Designing a minibinder against Sciscionella dihydrofolate reductase

The target is dihydrofolate reductase from Sciscionella: MTEIGLVAAVAENGVLGDRGGMPWKLPGDLARFKRFTLGHPIIMGRRTFESIGRPLPGRRNLVLSMGSGDPRVEWFSSLDQAVAAAGPGRAFVIGGATVYRAALPFADLVHLTRVHASPEGDTVWEPDLSAFTLAESTRYTEDEIPCTVELYRR

The starting binder: MTREEAIKEMQERAPGMFNSPIFPNPEEVLEYFYSLSEKGLRQVLDFYFDSEEEKEEFKRLLKIAKQ

In silico complex, binder last:
């Protein structure tokens, strides 16, 4: 049984933090992201992978695309295939919006960084978390932009 | 190595660092890096790289590009 977690950052205006590597001046959130996901498979769309530009270290990188590409990562044509390949334990969906939307109905947890800003962006995601319980909420002010990290479980 | 060559090398090692709509040109990306605390820089480099050798080389390239 694969436990599926979503890990995302969203701004107050709903803009999804998927800018391909260079973060919104949130080095602390990058550190928390790594700590939370390290050692577990990470599942992402092709656009997200290309935006990061390289495999993220210490984790199996499972990328969704109808084709394949970079031989350093594993390629799958569907979310179901990637989840099956991830195997038992916890796997994390790390973006983008299409993959988050597809995975949310099956997610066991959502790690959501709420970025207290309203930047310009082309992708918006406002998840319906009504079926989840907010288990943890922590505000961080260590970066230039304050954020609140929320952990939802069901 | 020239400043331009250092920027190109950094892009090749971690292209996502330079492909951000928040930072429309390499100069703004560099200013972001130069504004980071030592801790902040470590956190960004740890996101992309595992080895200390890679992180130190990237820091060296940043120093070259500052000129």
């Amino acid at each position: 049984m694969t436990e599926i977690g979503l890990v995302a950052a969203v701004a107050e205006n709903g803009v999804l933090g998927d800018r391909g590597g260079m973060p919104w001046k949130l080095p602390g959130d990058l550190a928390r992201f790594k700590r939370f996901t390290l050692g577990h498979p990470i599942i992402m769309g092709r656009r997200t992978f290309e935006s990061i530009g390289r495999p993220l270290p210490g984790r199996r990188n499972l990328v969704l695309s109808m084709g394949s590409g970079d031989p350093r990562v594993e390629w799958f044509s569907s979310l179901d295939q990637a989840v099956a390949a991830a195997g038992p334990g916890r796997a994390f969906v790390i973006g983008g919006a299409t993959v988050y939307r597809a995975a949310l109905p099956f997610a066991d947890l959502v790690h959501l960084t709420r970025v207290h800003a309203s930047p310009e962006g082309d992708t918006v995601w406002e998840p319906d978390l009504s079926a989840f319980t907010l288990a943890e909420s922590t505000r961080y002010t260590e970066d230039e932009i304050p954020c609140t990290v929320e952990l939802y479980r069901r | 190595m020239t400043r331009e060559e250092a920027i190109k090398e950094m892009q090749e090692r971690a292209p996502g660092m330079f492909n951000s709509p928040i930072f429309p040109n390499p100069e703004e990306v560099l200013e972001y890096f130069y504004s980071l605390s030592e801790k902040g820089l470590r956190q960004v480099l740890d996101f992309y790289f595992d080895s200390e050798e890679e992180k130190e080389e990237f820091k060296r390239l940043l120093k070259i590009a500052k000129q």

Every structure and outcome here is a computed prediction, and none has been confirmed by experiment.

1. Problem: What happens when the starting binder takes M17→S in a loop and E54→L in helix 4? Solution: The predicted effect is neutral, so the starting design remains the running best. Binder M17 rests against target M22, which the shorter serine only grazes. Binder E54 forms a salt bridge with target R54, whereas the uncharged leucine finds no lasting partner. Neither contact seems essential, although the two changes could mask each other.

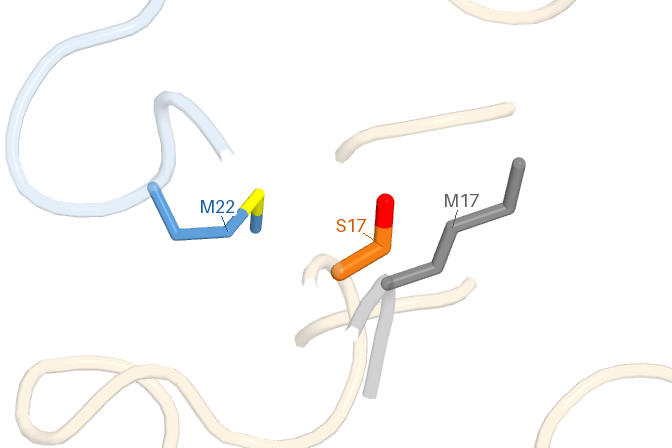
M17→S near target M22, with the old side chain in gray, the new one in orange and target residues in blue. In every panel, a dashed line is a polar contact in that particular model; the text goes by what most predictions agree on, which may be fewer bonds.

2. Problem: How does the binder respond to S20→L, in the same loop as M17? Solution: This candidate performs about as well as the running best in silico and is set aside. The serine lies against target M22, and the leucine lies against neighboring target G21. The larger, nonpolar side chain apparently trades one contact for another with no net benefit.

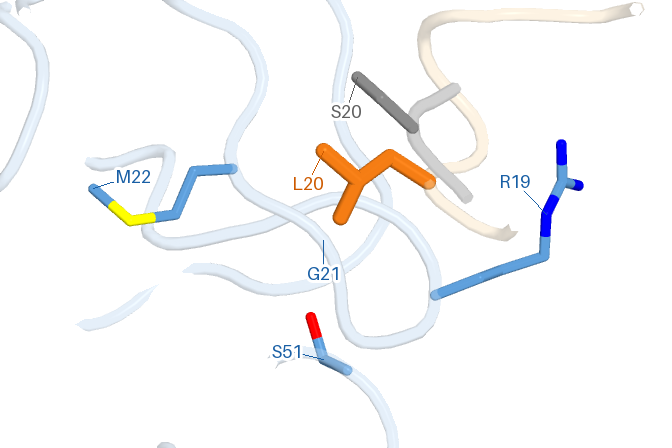
S20→L with target R19, G21, M22 and S51.

3. Problem: What comes of combining M17→I with Y48→N in helix 3? Solution: The pair is predicted to diminish binding sharply and is dropped. In the running best, binder M17 touches target M22, while binder Y48 both leans on target R54 and hydrogen-bonds to it through the backbone. The candidate cannot be placed reliably on the target. Losing the broad aromatic ring is a plausible cause, but the branched isoleucine could also disturb its loop.

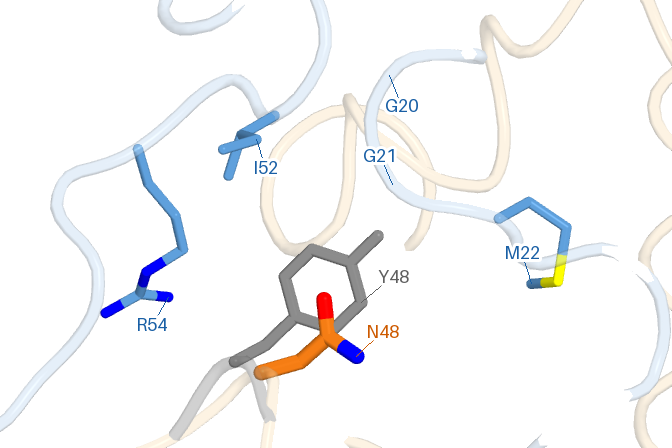
Y48→N laid onto the earlier design's pose, with target G20, G21, M22, I52 and R54.

4. Problem: What does Y32→E do in the binder's helix 2? Solution: The predicted effect is strongly negative, and the tyrosine stays. Its ring sits against target M22 and K25. Glutamate might seem a natural partner for that lysine, yet it holds no stable contact with the target, and the binder shifts position. This spot probably needs a broad surface against the methionine and the lysine's hydrocarbon stem more than it needs an opposite charge.

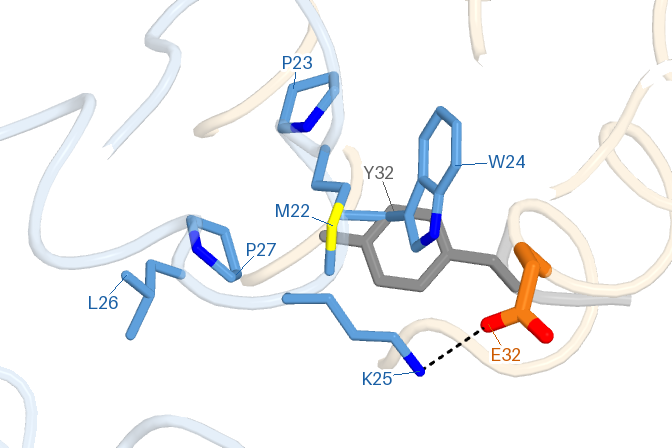
Y32→E beside the target stretch from M22 to P27.

5. Problem: How does G40→S in helix 3 fare? Solution: It outperforms the starting design in silico and becomes the running best. Glycine, having no side chain, only brushes target P27, while serine settles against the proline ring. The gain plausibly comes from filling a small gap, and serine is also generally more comfortable in a helix than glycine.

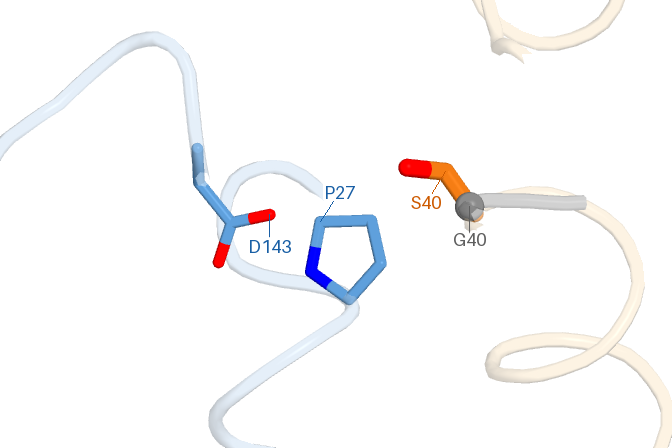
G40→S with target P27 and D143.

6. Problem: With S40 in place, what follows from the binder changes F33→M in helix 2 and E54→R? Solution: This candidate underperforms by a wide margin in silico and is discarded. Binder position 33 has no persistent target contact with either side chain. At binder position 54, arginine replaces the salt bridge to target R54 with a like charge that engages nothing. The binder moves, gaining contacts with target S51, M22 and P23 but losing others with target G53, R54 and E142. Charge repulsion or altered packing within the binder could be responsible, and this pair cannot separate them.

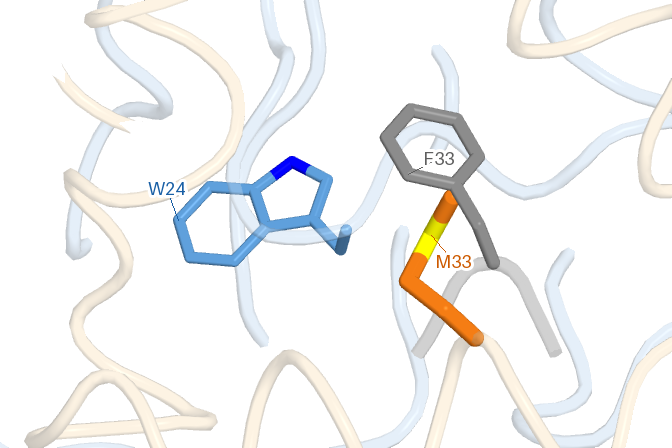
Binder F33→M with target W24.

7. Problem: What is the effect of G16→D in the binder's loop? Solution: The change is predicted to diminish binding and is not kept. The glycine lightly touches target W24, S51, I52 and G53. Aspartate presses against target G20, S51 and I52 and makes backbone hydrogen bonds with target W24 and S51. Binder N19 also gains a hydrogen bond to target G21, while binder K39 loses its salt bridge to target E142. The added contacts do not explain the decline, though enclosing a charge or restricting a flexible backbone may carry a cost.

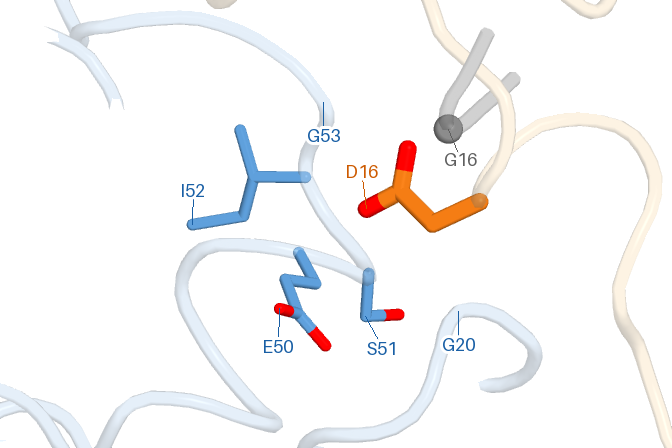
G16→D with target G20, E50, S51, I52 and G53.

8. Problem: What about F49→L, in the loop after helix 3? Solution: The predicted effect is positive, and this candidate takes over as the running best. Phenylalanine rests on target R54, whereas leucine only skims target K34, R54 and P57. Elsewhere, binder P21 and F33 gain contacts with target P23 and M22, respectively, while binder Y48 stops leaning on target R54 and the bridge from binder K39 to target E142 is lost. The local contacts do not account for the improvement, so the smaller side chain may help indirectly, by letting the interface resettle.

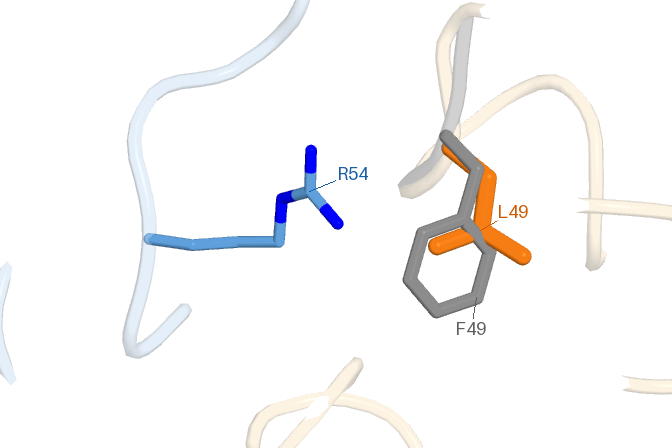
F49→L beside target R54.

9. Problem: On a binder carrying S40 and L49, how does F33→R perform? Solution: It underperforms badly in silico, so the phenylalanine is retained. That ring now lies against target M22, while arginine instead hydrogen-bonds to the backbone of target G20. Binder P21 and Y32 pick up contacts, but binder P15, G16 and S20 lose their holds on target G53, I52 and M22, respectively. The ring may help support that binder loop, a role that would also fit the poor result of the pair containing F33→M.

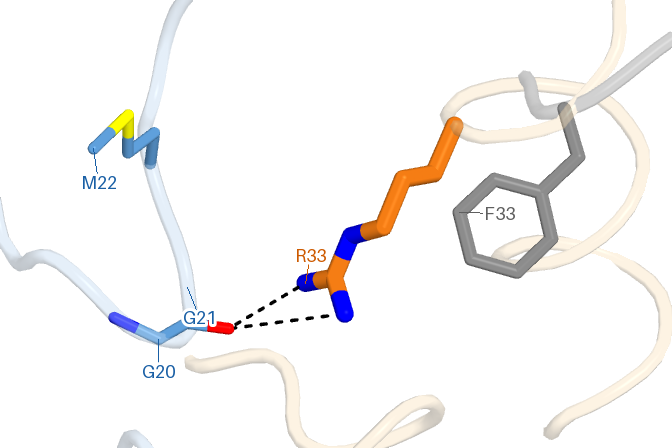
Binder F33→R with target G20, G21 and M22, the old binder laid onto the new pose.

10. Problem: What does F47→L do in helix 3? Solution: A large negative effect is predicted, and the change is rejected. Binder F47 nestles against target L30, F33 and L56, a hydrophobic cluster. Leucine reaches the same residues, and binder Y48 even adds a contact with target L56, so the contact partners alone do not explain the loss. A flat aromatic ring probably fills this space more completely than a smaller, branched side chain.

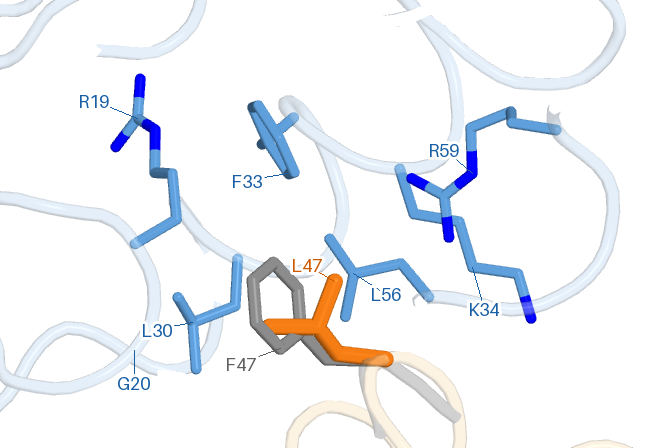
F47→L with target L30, F33 and L56 and nearby R19, G20, K34 and R59.

11. Problem: How does F47→D compare with the running best? Solution: It is predicted to diminish binding severely, and F47 stays. The phenylalanine's fit against target L30, F33 and L56 gives way to a complex with no dependable arrangement. Aspartate is short and charged, so it would likely leave space unfilled while giving up water among nonpolar neighbors that offer little in return.

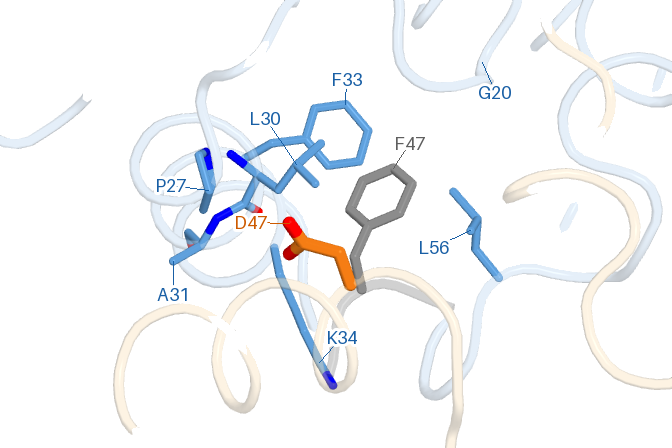
F47→D laid onto the earlier design's pose, with nearby target residues including L30, F33 and L56.

12. Problem: And what happens with F47→W? Solution: This candidate also falls far below the running best in silico and is not carried forward. Tryptophan is aromatic, yet no trustworthy placement of the binder emerges. Its double ring may be too bulky for the space bounded by target L30, F33 and L56. Taken together, the leucine, aspartate and tryptophan candidates suggest that this site selects for size and shape as well as nonpolar character.

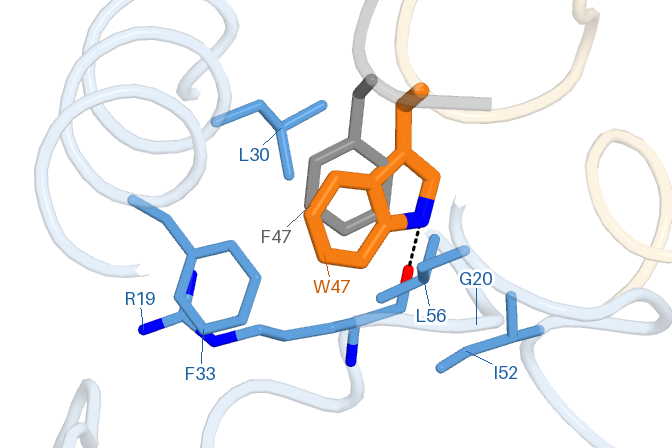
F47→W with target R19, G20, L30, F33, I52 and L56.

13. Problem: What is the result of V44→I, one helical turn before binder F47? Solution: Predicted binding is essentially unchanged, and the running best keeps its valine. Both side chains sit against target P27. Both are nonpolar and branch close to the backbone, so the position seems to accommodate the extra carbon without profiting from it.

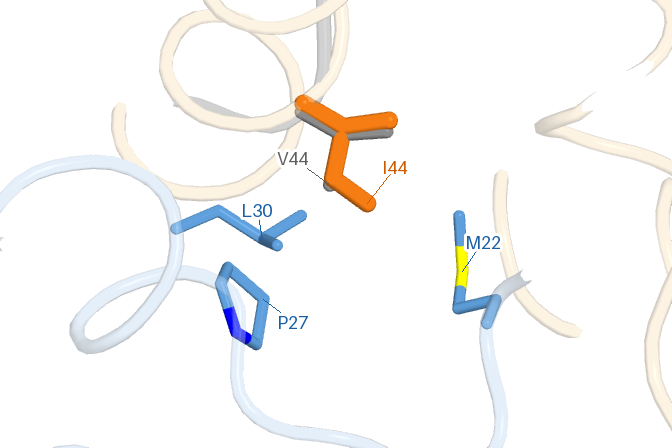
V44→I with target M22, P27 and L30.

14. Problem: What do G16→P in the loop and Q43→I in helix 3 do together? Solution: Their predicted effect is heavily negative, and neither is kept. In the running best, binder G16 shares a backbone-to-backbone hydrogen bond with target I52, and binder Q43 lies against target P27 and A31. The candidate has no reliable docked position. Proline stiffens the backbone and lacks an amide hydrogen, which could disrupt the loop's fit, but the isoleucine may share the blame.

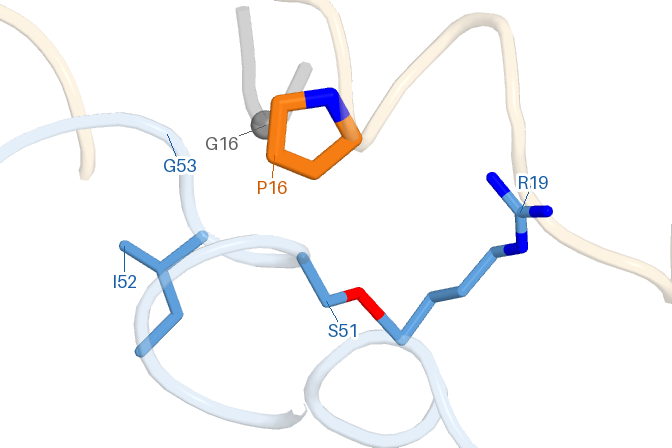
G16→P with target R19, S51, I52 and G53.

15. Problem: How does the binder fare with P15→I in the loop and Y48→F? Solution: The candidate greatly underperforms in silico and is set aside. Binder P15 rests on target G53, whereas isoleucine only grazes target I52. At binder position 48, phenylalanine keeps the contact with target I52 and the backbone hydrogen bond to target R54, but without a hydroxyl it loses the bond to the backbone of target G20. Binder N19 and S20 also lose backbone partners at target S51 and M22, though binder K39 regains its bridge to target E142. A looser loop, the missing hydroxyl or both could explain the drop.

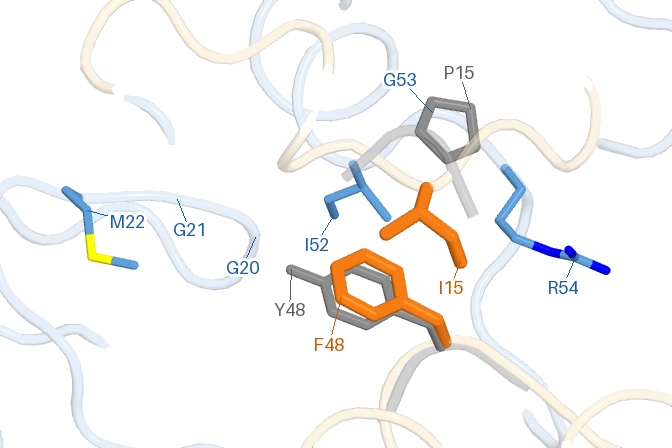
Y48→F and P15→I with target G20, G21, M22, I52, G53 and R54.

16. Problem: What follows from M17→E together with F58→Y in helix 4? Solution: The pair is predicted to boost binding, and both changes enter the running best. Binder M17 only brushes target M22, while glutamate forms a salt bridge and a backbone hydrogen bond with target K25. Binder position 58 has no lasting target contact before or after. Binder P15, N19 and P21 gain contacts with target R54, E50 and D18, respectively, as binder S20 releases target M22 and binder I22 releases target K25. The new charge pair is an attractive explanation, but neither change is tested alone.

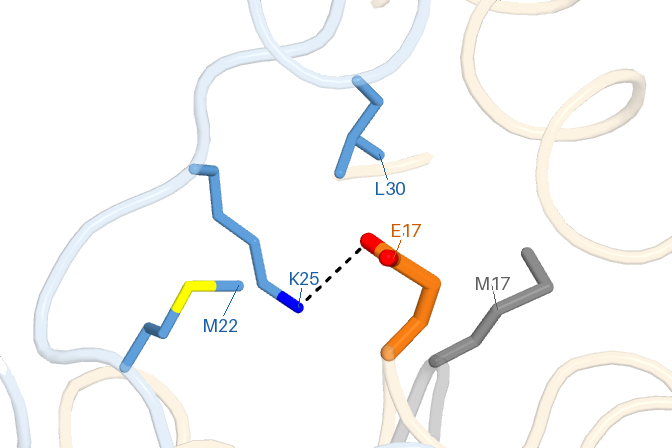
M17→E with target M22, K25 and L30.

17. Problem: With E17 and Y58 present, what does L49→F, a return to the starting residue, do? Solution: The predicted effect is negligible, so L49 stays. Phenylalanine again rests on target R54, in place of leucine's light touches on target K34, R54 and P57, but binder P15 loses its own contact with that arginine. The two effects may offset each other. Leucine's earlier advantage appears to depend on the surrounding sequence.

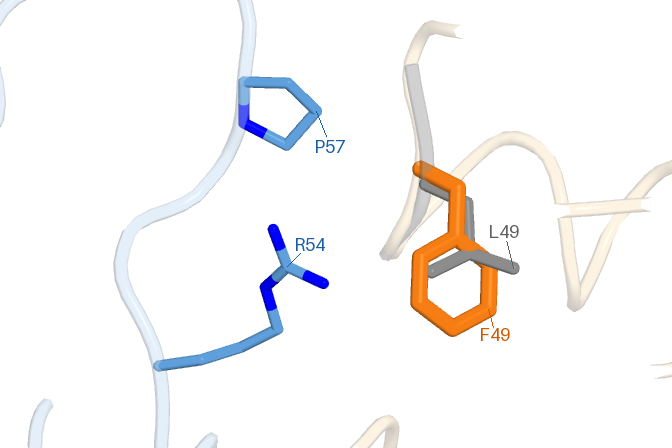
L49→F with target R54 and P57.

The best design overall is candidate 16, which carries M17→E, G40→S, F49→L and F58→Y. It far outperforms the starting binder in silico, and its interface is predicted with confidence.

Its sequence: MTREEAIKEMQERAPGEFNSPIFPNPEEVLEYFYSLSEKSLRQVLDFYLDSEEEKEEYKRLLKIAKQ

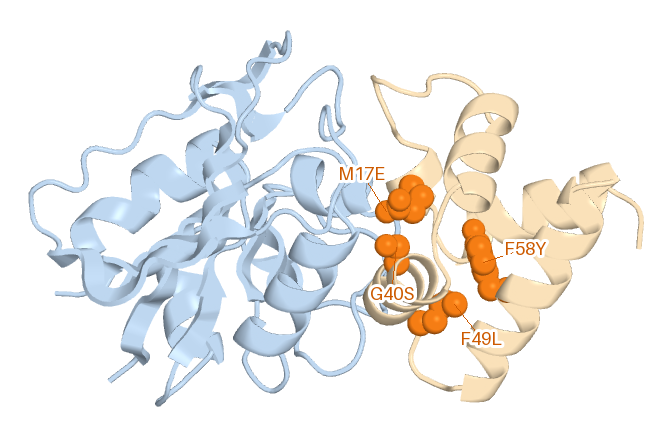
The final complex, with the target in pale blue, the binder in pale orange and the side chains that differ from the start as orange spheres.

For this target, the predictions favor a binder with phenylalanine at position 47, fitted against target L30, F33 and L56. They also favor tyrosine at binder position 32 against target K25, phenylalanine at binder position 33, and a small serine at binder position 40 against target P27, which accepts either valine or isoleucine from binder position 44.

In the binder's loop, the predictions favor glycine at position 16, whose backbone bonds to target I52. Binder P15 and Y48, both against target R54, are worth keeping, and binder E17 suits target K25, although the evidence for each comes from paired changes. Binder positions 20 and 49 appear more forgiving.

The changes to avoid are a smaller, larger or charged replacement for binder F47, and the charged substitutions G16→D, Y32→E and F33→R. Added polar contacts alone do not guarantee stronger predicted binding, and the modelled interface seems to depend most on well-fitted rings and an undisturbed loop.